Target, an Amphi-Trp domain-containing protein from Pseudomonas: MFDDDAEDTRSRAEQGKKNEQFRDLYMGVKMEIADDADNGSVKSTVRIGKGDLEFIDALTERLEGEGRSVKWDEDNRRLHIDSSEASEE

Starting antibody Fv: VH: EVQLVESGGGLVQPGGSLRLSCAASGFTFSSYPMHWVRQAPGKGLEWVGALDTGGSTDYNSNLKSRFTISRDTSKNTVYLQMNSLRAEDTAVYYCARDRLRSVVGGLLYWGQGTLVTVSS VL: DIQMTQSPSSLSASVGDRVTITCRASESVIDVLSWYQQKPGKAPKLLIYNANNLQSGVPSRFSGSGSGTDFTLTISSLQPEDFATYYCKQHFTAQITFGQGTKVEIK

Predicted complex (target, then binder):
Amino acid sequence: MFDDDAEDTRSRAEQGKKNEQFRDLYMGVKMEIADDADNGSVKSTVRIGKGDLEFIDALTERLEGEGRSVKWDEDNRRLHIDSSEASEE
Amino acid sequence: EVQLVESGGGLVQPGGSLRLSCAASGFTFSSYPMHWVRQAPGKGLEWVGALDTGGSTDYNSNLKSRFTISRDTSKNTVYLQMNSLRAEDTAVYYCARDRLRSVVGGLLYWGQGTLVTVSS
Amino acid sequence: DIQMTQSPSSLSASVGDRVTITCRASESVIDVLSWYQQKPGKAPKLLIYNANNLQSGVPSRFSGSGSGTDFTLTISSLQPEDFATYYCKQHFTAQITFGQGTKVEIK
């Protein structure tokens, strides 16, 4: 898909930054899960920054697709991730 | 190497304003939460606020009306704007970077600090 | 806000002693707690994250334990370079809070 004008260029640049932001969020969450696993825990919790709230659904879907159970604690902006069981829902 | 260098500290009168800078290098600036932490002479550490990777901020509720955190990603710099300064704001101000991308996981890298003295 | 209370506020110890510092949260922070060491005139240094995970490069004589509201930092055999002030910090909530600090001094 080619850029058509300056507005299209700005839109594509913004989407690229969003994609990198989500990738960073996912990497941060995966690092925490790995650290917990290295200490013998299949349960993890991460606090989500206000600027990442738009990614909660996508992040949850991806983590559940990896066979994890995910619970969103809105009051504390925390995800609670349990890697001991698969979610098929 | 990760480096954080605070600047902009100095002597200011009560009621005055001051902007601190934290110049960052050695990492992808936009990928990590950044924090300001202060320490009054002879006292403990007090969290001032944080800037998340999405550009949003959280503040110590006791300070938020007077202090603002912002960034210039083109300069790899985080700022702390302090207004209506009081004697109790006298402290060394540190900037710190989180150990994790995007999420808060512990303050791994710290600058040297910059001293703010609020005195008549 | 979650209050973090450290105990003791200060202690005197000899090289080789086992030192234990406690940190109590006013409500549960699960394991979302870190420990820092600070020497005079220096920035704090991260020792422990997630209550019991030792940060890379930190000597194995340091350890952390606890969950919920009660946490402990232990130095198994105090060394000369360990005389410093220690802080706990919770980041379970967006209102990040430090304990008031524990100063470890030469006996």
């Amino acid at each position: 898909m080619f850029d058509d004008d300056a507005e299209d260029t700005r839109s594509r640049a913004e989407q690229g930054k969003k994609n990198e932001q989500f990738r960073d969020l996912y990497m941060g969450v995966k690092m925490e899960i790995a650290d917990d696993a290295d200490n013998g825990s299949v349960k993890s919790t991460v606090r989500i920054g206000k600027g990442d709230l738009e990614f909660i659904d996508a992040l949850t879907e991806r983590l559940e697709g990896e066979g994890r159970s995910v619970k969103w604690d809105e009051d504390n902006r925390r995800l609670h991730i349990d890697s001991s069981e698969a979610s098929e829902e | 190497e990760v480096q954080l260098v605070e600047s902009g500290g100095g002597l200011v009168q009560p009621g005055g304003s001051l902007r601190l800078s934290c110049a960052a290098s050695g990492f992808t600036f936009s990928s990590y939460p950044m924090h300001w932490v202060r320490q009054a002479p002879g006292k403990g550490l007090e969290w001032v606020g944080a800037l998340d990777t999405g550009g949003s901020t959280d503040y110590n509720s006791n300070l938020k009306s007077r202090f603002t955190i912002s960034r210039d990603t083109s300069k790899n710099t985080v700022y702390l704007q302090m207004n209506s300064l009081r004697a109790e704001d006298t402290a060394v101000y540190y900037c710190a970077r989180d150990r994790l991308r995007s999420v808060v996981g512990g303050l791994l890298y710290w600058g040297q600090g910059t001293l703010v003295t609020v005195s008549s | 806000d979650i209050q973090m209370t450290q105990s003791p506020s200060s202690l005197s110890a000899s090289v080789g002693d086992r030192v234990t510092i406690t940190c109590r949260a006013s409500e549960s922070v699960i394991d979302v707690l870190s420990w820092y060491q600070q020497k005079p005139g220096k920035a704090p240094k991260l020792l422990i994250y997630n209550a019991n995970n030792l940060q890379s490069g930190v000597p194995s004589r340091f350890s952390g334990s606890g969950s919920g509201t009660d946490f402990t930092l232990t130095i198994s055999s105090l060394q000369p370079e360990d005389f410093a002030t220690y802080y706990c910090k919770q980041h379970f909530t967006a209102q990040i809070t430090f304990g008031q600090g524990t100063k470890v001094e030469i006996k």

The site spans a largely acidic helical face from Gln21 to Asn39, a stretch from Thr45 to Asp52, and a patch around Asn76, Arg77 and Arg78. Antibody residues carry H: or L: for the heavy or light chain, target residues have no prefix, and numbering is sequential along each chain. All structures and outcomes here are computed, not measured. Each trial alters the running best, initially the starting Fv, and is compared with it.

## Trial 1: L:His91

In CDR-L3, L:His91 makes a backbone hydrogen bond to Arg47. What does L:His91→Ser do?

The variant is a far poorer predicted binder, with no reliable pose. Serine keeps the same backbone, so the ring may matter for supporting the loop.

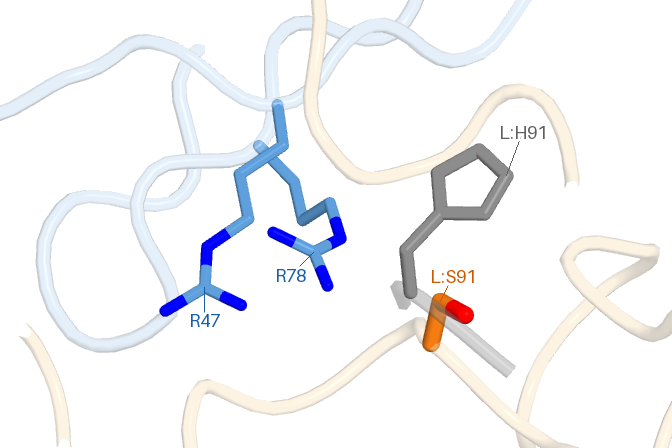
L:His91→Ser near Arg47 and Arg78, with the old side chain gray, the new one orange and target residues blue. Dashes in these pictures mark polar contacts in a single prediction; the discussion ignores those that don't recur across predictions.

## Trial 2: L:Phe92

L:Phe92 lies against Asn76 and Arg78 and makes a backbone hydrogen bond to Arg78. How does L:Phe92→Leu compare?

It underperforms in silico. Leucine retains only the packing on Arg78, while H:Val104 loses Arg47 and L:Val32 loses Arg78. A broad, flat ring probably covers this patch better than a branched chain.

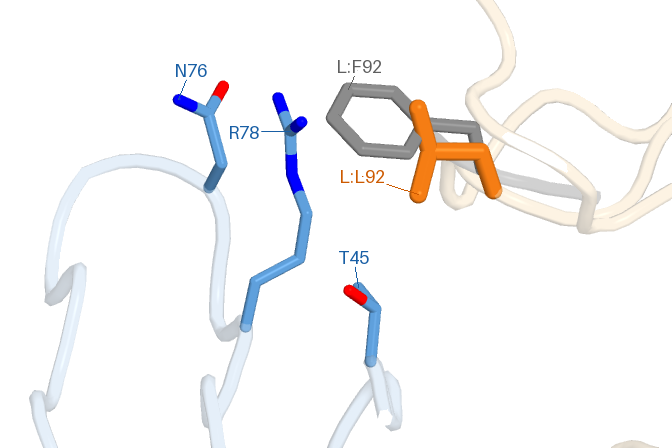
L:Phe92→Leu beside Thr45, Asn76 and Arg78.

## Trial 3: L:Asn50

L:Asn50, in CDR-L2, hydrogen-bonds to Glu32. What follows from L:Asn50→Gln, which adds one methylene?

A predicted loss follows, and the complex cannot be modelled with confidence. The amide may be displaced from its partner, but no contacts are available to confirm this.

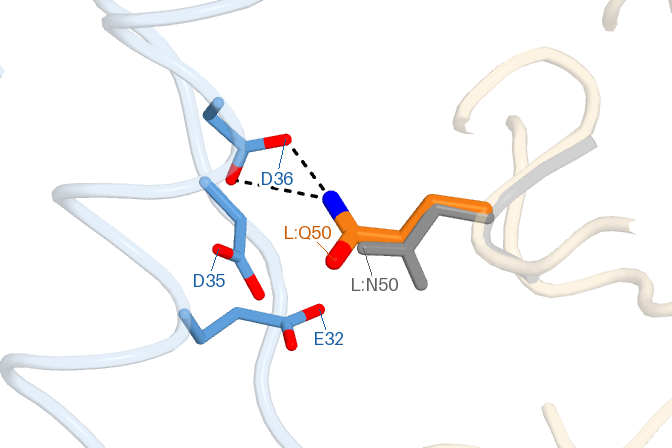
L:Asn50→Gln near Glu32, Asp35 and Asp36.

## Trial 4: H:Gly54 and L:Asn50

H:Gly54, in CDR-H2, grazes Gln21 and Gly51, while L:Asn50 bonds to Glu32. How do H:Gly54→Thr and L:Asn50→Lys fare together?

Predicted binding is about unchanged, and neither is kept. Threonine packs on Gln21 and Gly51, and lysine forms salt bridges with Glu32 and Asp36. Those additions may be offset by three lost links: H:Ser31 to Asp24, H:Asp52 to the Gly51 backbone, and H:Arg99 to Glu32.

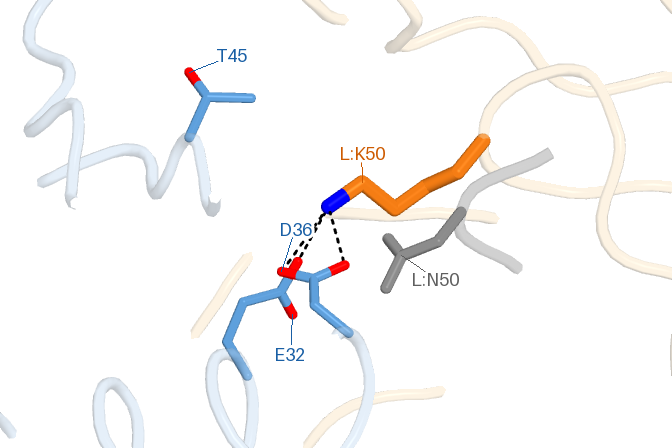
L:Asn50→Lys with Glu32, Asp36 and Thr45.

## Trial 5: H:Arg101

In CDR-H3, H:Arg101 rests on Asp24 and forms a salt bridge with it. What is the effect of H:Arg101→Trp?

The variant is predicted to bind much more weakly and has no dependable pose. The bulky indole may not fit so close to the helix.

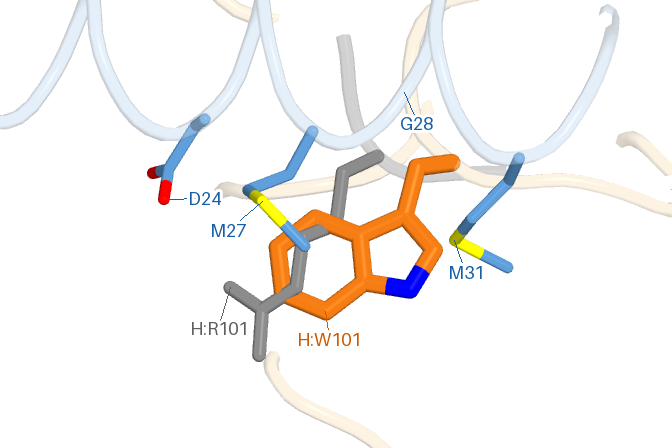
H:Arg101→Trp near Asp24, Met27, Gly28 and Met31.

## Trial 6: H:Arg101

What if the same arginine, paired with Asp24, is replaced through H:Arg101→Gly?

This is a large predicted loss, again with uncertain placement. Glycine offers no side chain for packing and probably leaves the loop too flexible.

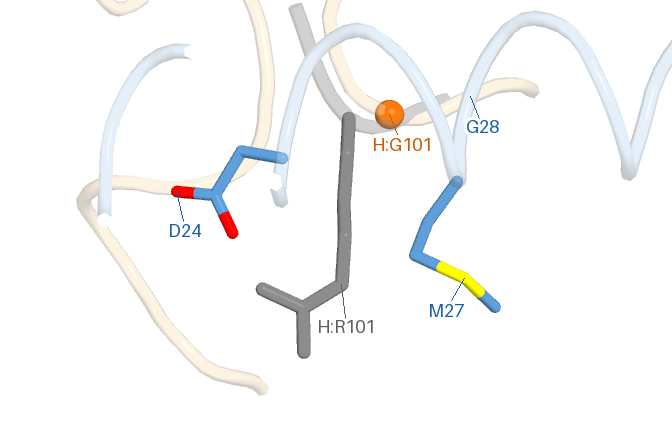
H:Arg101→Gly near Asp24, Met27 and Gly28.

## Trial 7: H:Arg99

H:Arg99, also in CDR-H3, forms salt bridges with Glu32 and Asp35. How does H:Arg99→Tyr perform?

It is far inferior by the score, and no trustworthy pose emerges. A neutral phenol presumably cannot replace a positive group serving two carboxylates.

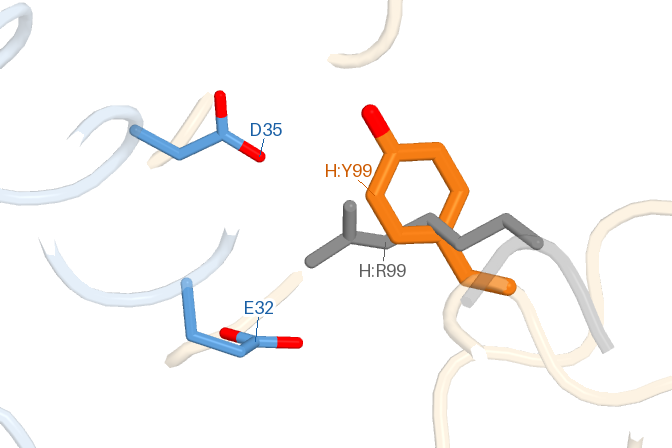
H:Arg99→Tyr near Glu32 and Asp35.

## Trial 8: H:Gly54 and L:Phe92

H:Gly54 skims Gln21 and Gly51, and L:Phe92 covers Asn76 and Arg78. What comes of combining H:Gly54→Leu with L:Phe92→Thr?

The result is a much poorer predicted binder that lacks a settled pose. Losing the ring is a plausible cause, given trial 2, but the two effects cannot be separated.

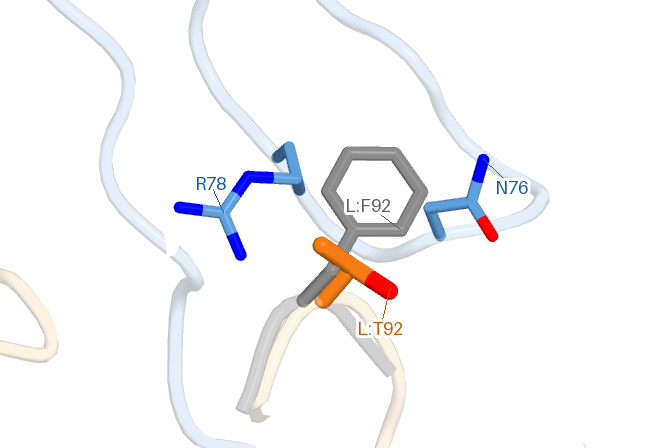
L:Phe92→Thr, laid onto the earlier design's pose, with Asn76 and Arg78.

## Trial 9: H:Leu100

H:Leu100, in CDR-H3, packs against Met31, close to Glu32 and Asp35. What does H:Leu100→Arg bring?

It brings a predicted loss, even though arginine keeps the Met31 contact and forms salt bridges with both acids. H:Arg99 already serves that pair, so a second charge may not repay the cost of shedding its water.

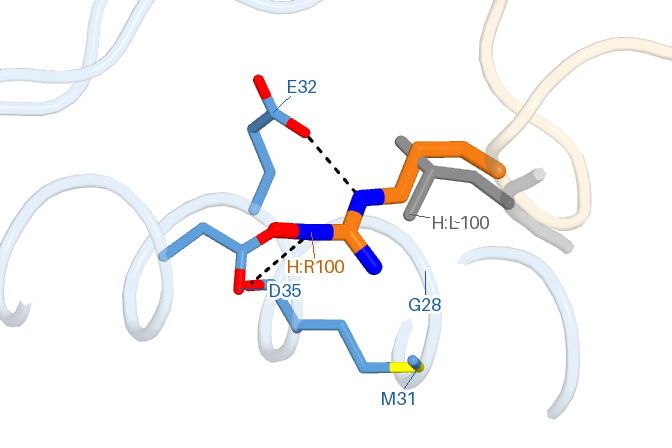
H:Leu100→Arg with Gly28, Met31, Glu32 and Asp35.

## Trial 10: L:Thr93

L:Thr93, in CDR-L3, only brushes Arg47 and Asn76. How does the design respond to L:Thr93→Leu?

It underperforms badly in silico, leaving the pose unresolved. Such light contacts do not explain the drop, though a larger, nonpolar residue might disturb the loop.

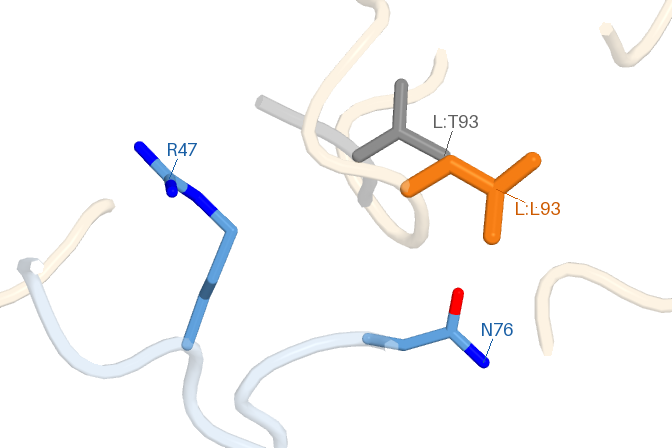
L:Thr93→Leu near Arg47 and Asn76.

## Trial 11: H:Arg101

H:Arg101 still packs on Asp24 and pairs with its charge. What happens with H:Arg101→Pro?

The variant is predicted to bind far more tightly and becomes the running best. Proline packs on Asp24, Gly28 and Met31, and L:Asn50 gains a hydrogen bond to Asp36. The salt bridge is thus dispensable. A compact ring that stiffens the loop seems to supply a fit that neither bulky tryptophan nor flexible glycine can.

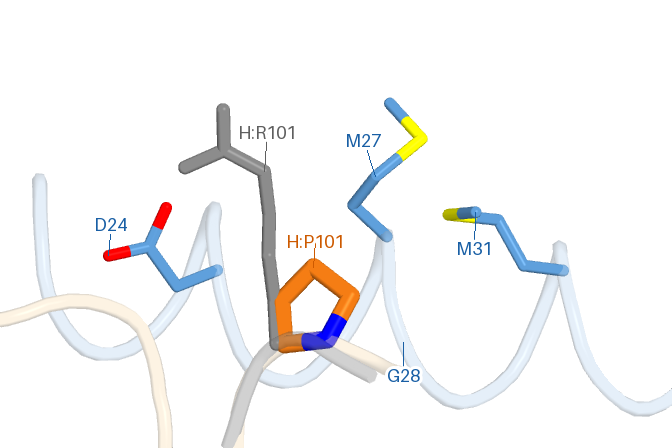
H:Arg101→Pro with Asp24, Met27, Gly28 and Met31.

## Trial 12: H:Asp58

In CDR-H2, H:Asp58 forms salt bridges with Lys50 and Arg77. Where does H:Asp58→Thr leave the design?

It is a far poorer predicted binder, with no convincing pose. Neutral threonine probably leaves both basic side chains without their counter-charge.

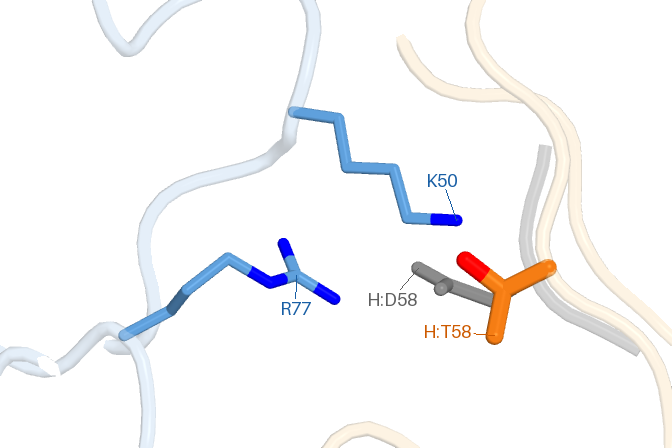
H:Asp58→Thr, laid onto the earlier design's pose, with Lys50 and Arg77.

## Trial 13: L:Ala94

L:Ala94, in CDR-L3, makes faint contact with Arg47 and Arg77. What does L:Ala94→Val change?

It yields a predicted gain and joins H:Pro101 in the running best. Valine lightly touches both arginines and Asn76, while the backbone bond from L:His91 to Arg47 disappears. The contacts give no clear explanation, though valine may fill the space a little better.

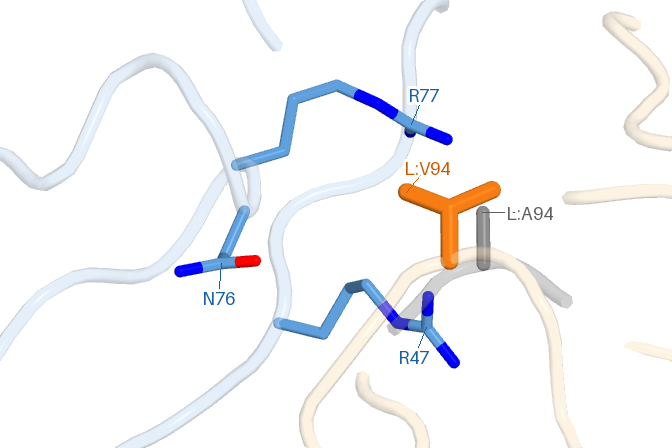
L:Ala94→Val near Arg47, Asn76 and Arg77.

## Trial 14: L:Asn53

L:Asn53, in CDR-L2, both packs on and hydrogen-bonds to Asn39. How does L:Asn53→His compare?

It is roughly level by the score and is not carried forward. Histidine lies against Asp35 and Asn39 without the original hydrogen bond, while L:Tyr49 gains one to Asp35. The exchange appears to be even.

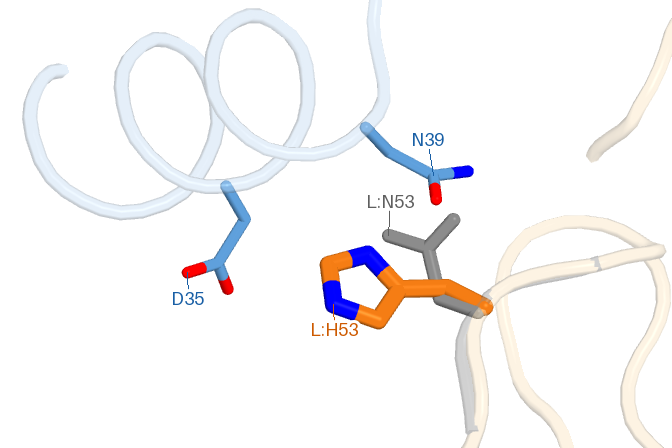
L:Asn53→His beside Asp35 and Asn39.

## Trial 15: H:Val103 and L:Phe92

H:Val103, in CDR-H3, sits against Gly28 and Val46, and L:Phe92 against Asn76 and Arg78. What results from H:Val103→Tyr with L:Phe92→Asp?

The pair is far inferior by the score. Tyrosine packs on Arg47 instead, and aspartate gives up Asn76 but makes a salt bridge with Arg78 and backbone bonds to Arg47 and Arg78. H:Leu100 gains contact with Asp35 and H:Ser102 with Glu32, yet the three links lost in trial 4 break again. The interface seems to shift unfavorably, though neither mutation can be singled out.

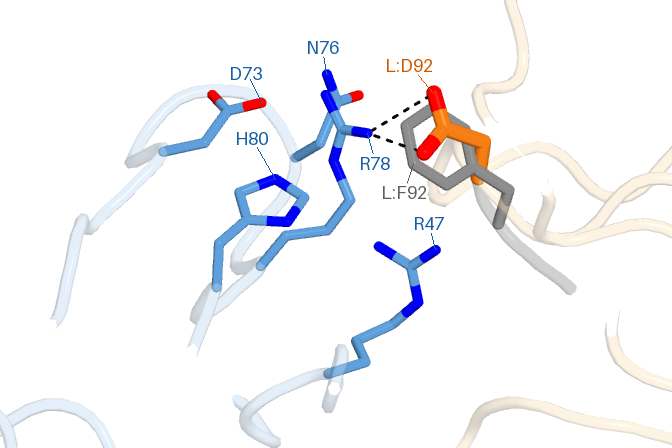
L:Phe92→Asp among Arg47, Asp73, Asn76, Arg78 and His80.

## Trial 16: H:Ser102

H:Ser102, in CDR-H3, packs on Leu25 and hydrogen-bonds to its backbone. What does H:Ser102→Gly do?

Predicted binding holds about steady, so serine stays. Glycine merely grazes Asp24, Leu25 and the target's Asp52, but H:Pro101 now reaches Met27, which may compensate.

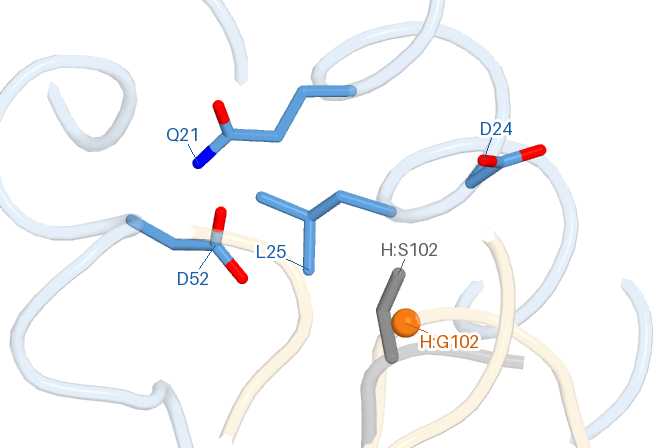
H:Ser102→Gly near Gln21, Asp24, Leu25 and Asp52 of the target.

## Trial 17: H:Ser56 and H:Gly106

H:Ser56, in CDR-H2, leans on Lys50, while H:Gly106, in CDR-H3, has no consistent target contact. How do H:Ser56→Gly and H:Gly106→Gln fare together?

The pair outperforms the running best in silico, and both are kept. Glycine only skims Lys50 and Gly51, and glutamine brushes Glu32. Elsewhere, H:Thr53 gains a hydrogen bond to the target's Asp52, H:Val104 bonds backbone to backbone with Arg47, and L:Asp31 no longer sits close to the like-charged Asp36. The benefit is probably indirect and cannot be assigned to either mutation alone.

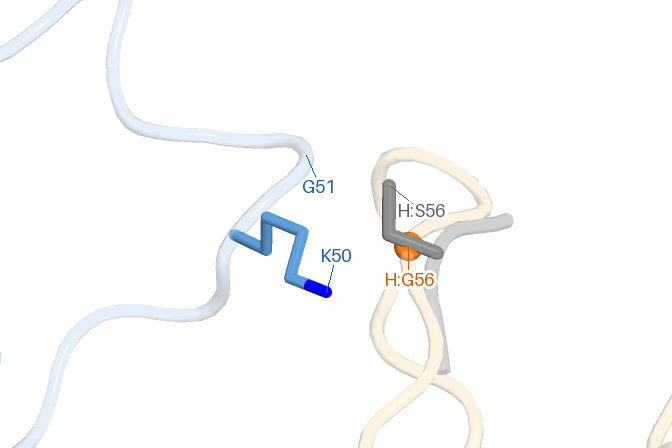
H:Ser56→Gly beside Lys50 and Gly51.

## What the target wants

The overall best carries H:Arg101→Pro, L:Ala94→Val, H:Ser56→Gly and H:Gly106→Gln. It is a far better predicted binder than the starting Fv, with a confidently modelled interface.

Final design: VH: EVQLVESGGGLVQPGGSLRLSCAASGFTFSSYPMHWVRQAPGKGLEWVGALDTGGGTDYNSNLKSRFTISRDTSKNTVYLQMNSLRAEDTAVYYCARDRLPSVVGQLLYWGQGTLVTVSS VL: DIQMTQSPSSLSASVGDRVTITCRASESVIDVLSWYQQKPGKAPKLLIYNANNLQSGVPSRFSGSGSGTDFTLTISSLQPEDFATYYCKQHFTVQITFGQGTKVEIK

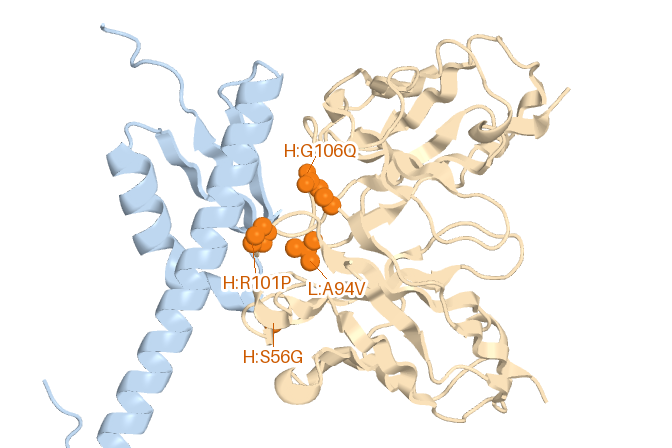
The whole final complex, with the target pale blue, the binder pale orange and side chains that differ from the start as orange spheres.

The predictions favor two charged anchors: H:Arg99 facing Glu32 and Asp35, and H:Asp58 facing Lys50 and Arg77. Along the helix they favor nonpolar packing, with H:Leu100 on Met31 and, above all, compact, rigid H:Pro101 against Asp24, Gly28 and Met31.

In CDR-L3 they favor L:His91, an aromatic L:Phe92 over Asn76 and Arg78, and small branched residues at L:Thr93 and L:Val94, the latter packing on Arg77 in the final model. The H:Gly56 and H:Gln106 combination is favored as a pair, while H:Ser102 and L:Asn53 each tolerate the one alternative tried.

The predictions argue against neutralizing either anchor, placing tryptophan or glycine at H:101, replacing the rings at L:91 and L:92 with smaller groups, or using glutamine at L:50 or leucine at L:93. Nor do they reward salt bridges for their own sake: no trial that adds one improves predicted binding, and the largest gain gives one up.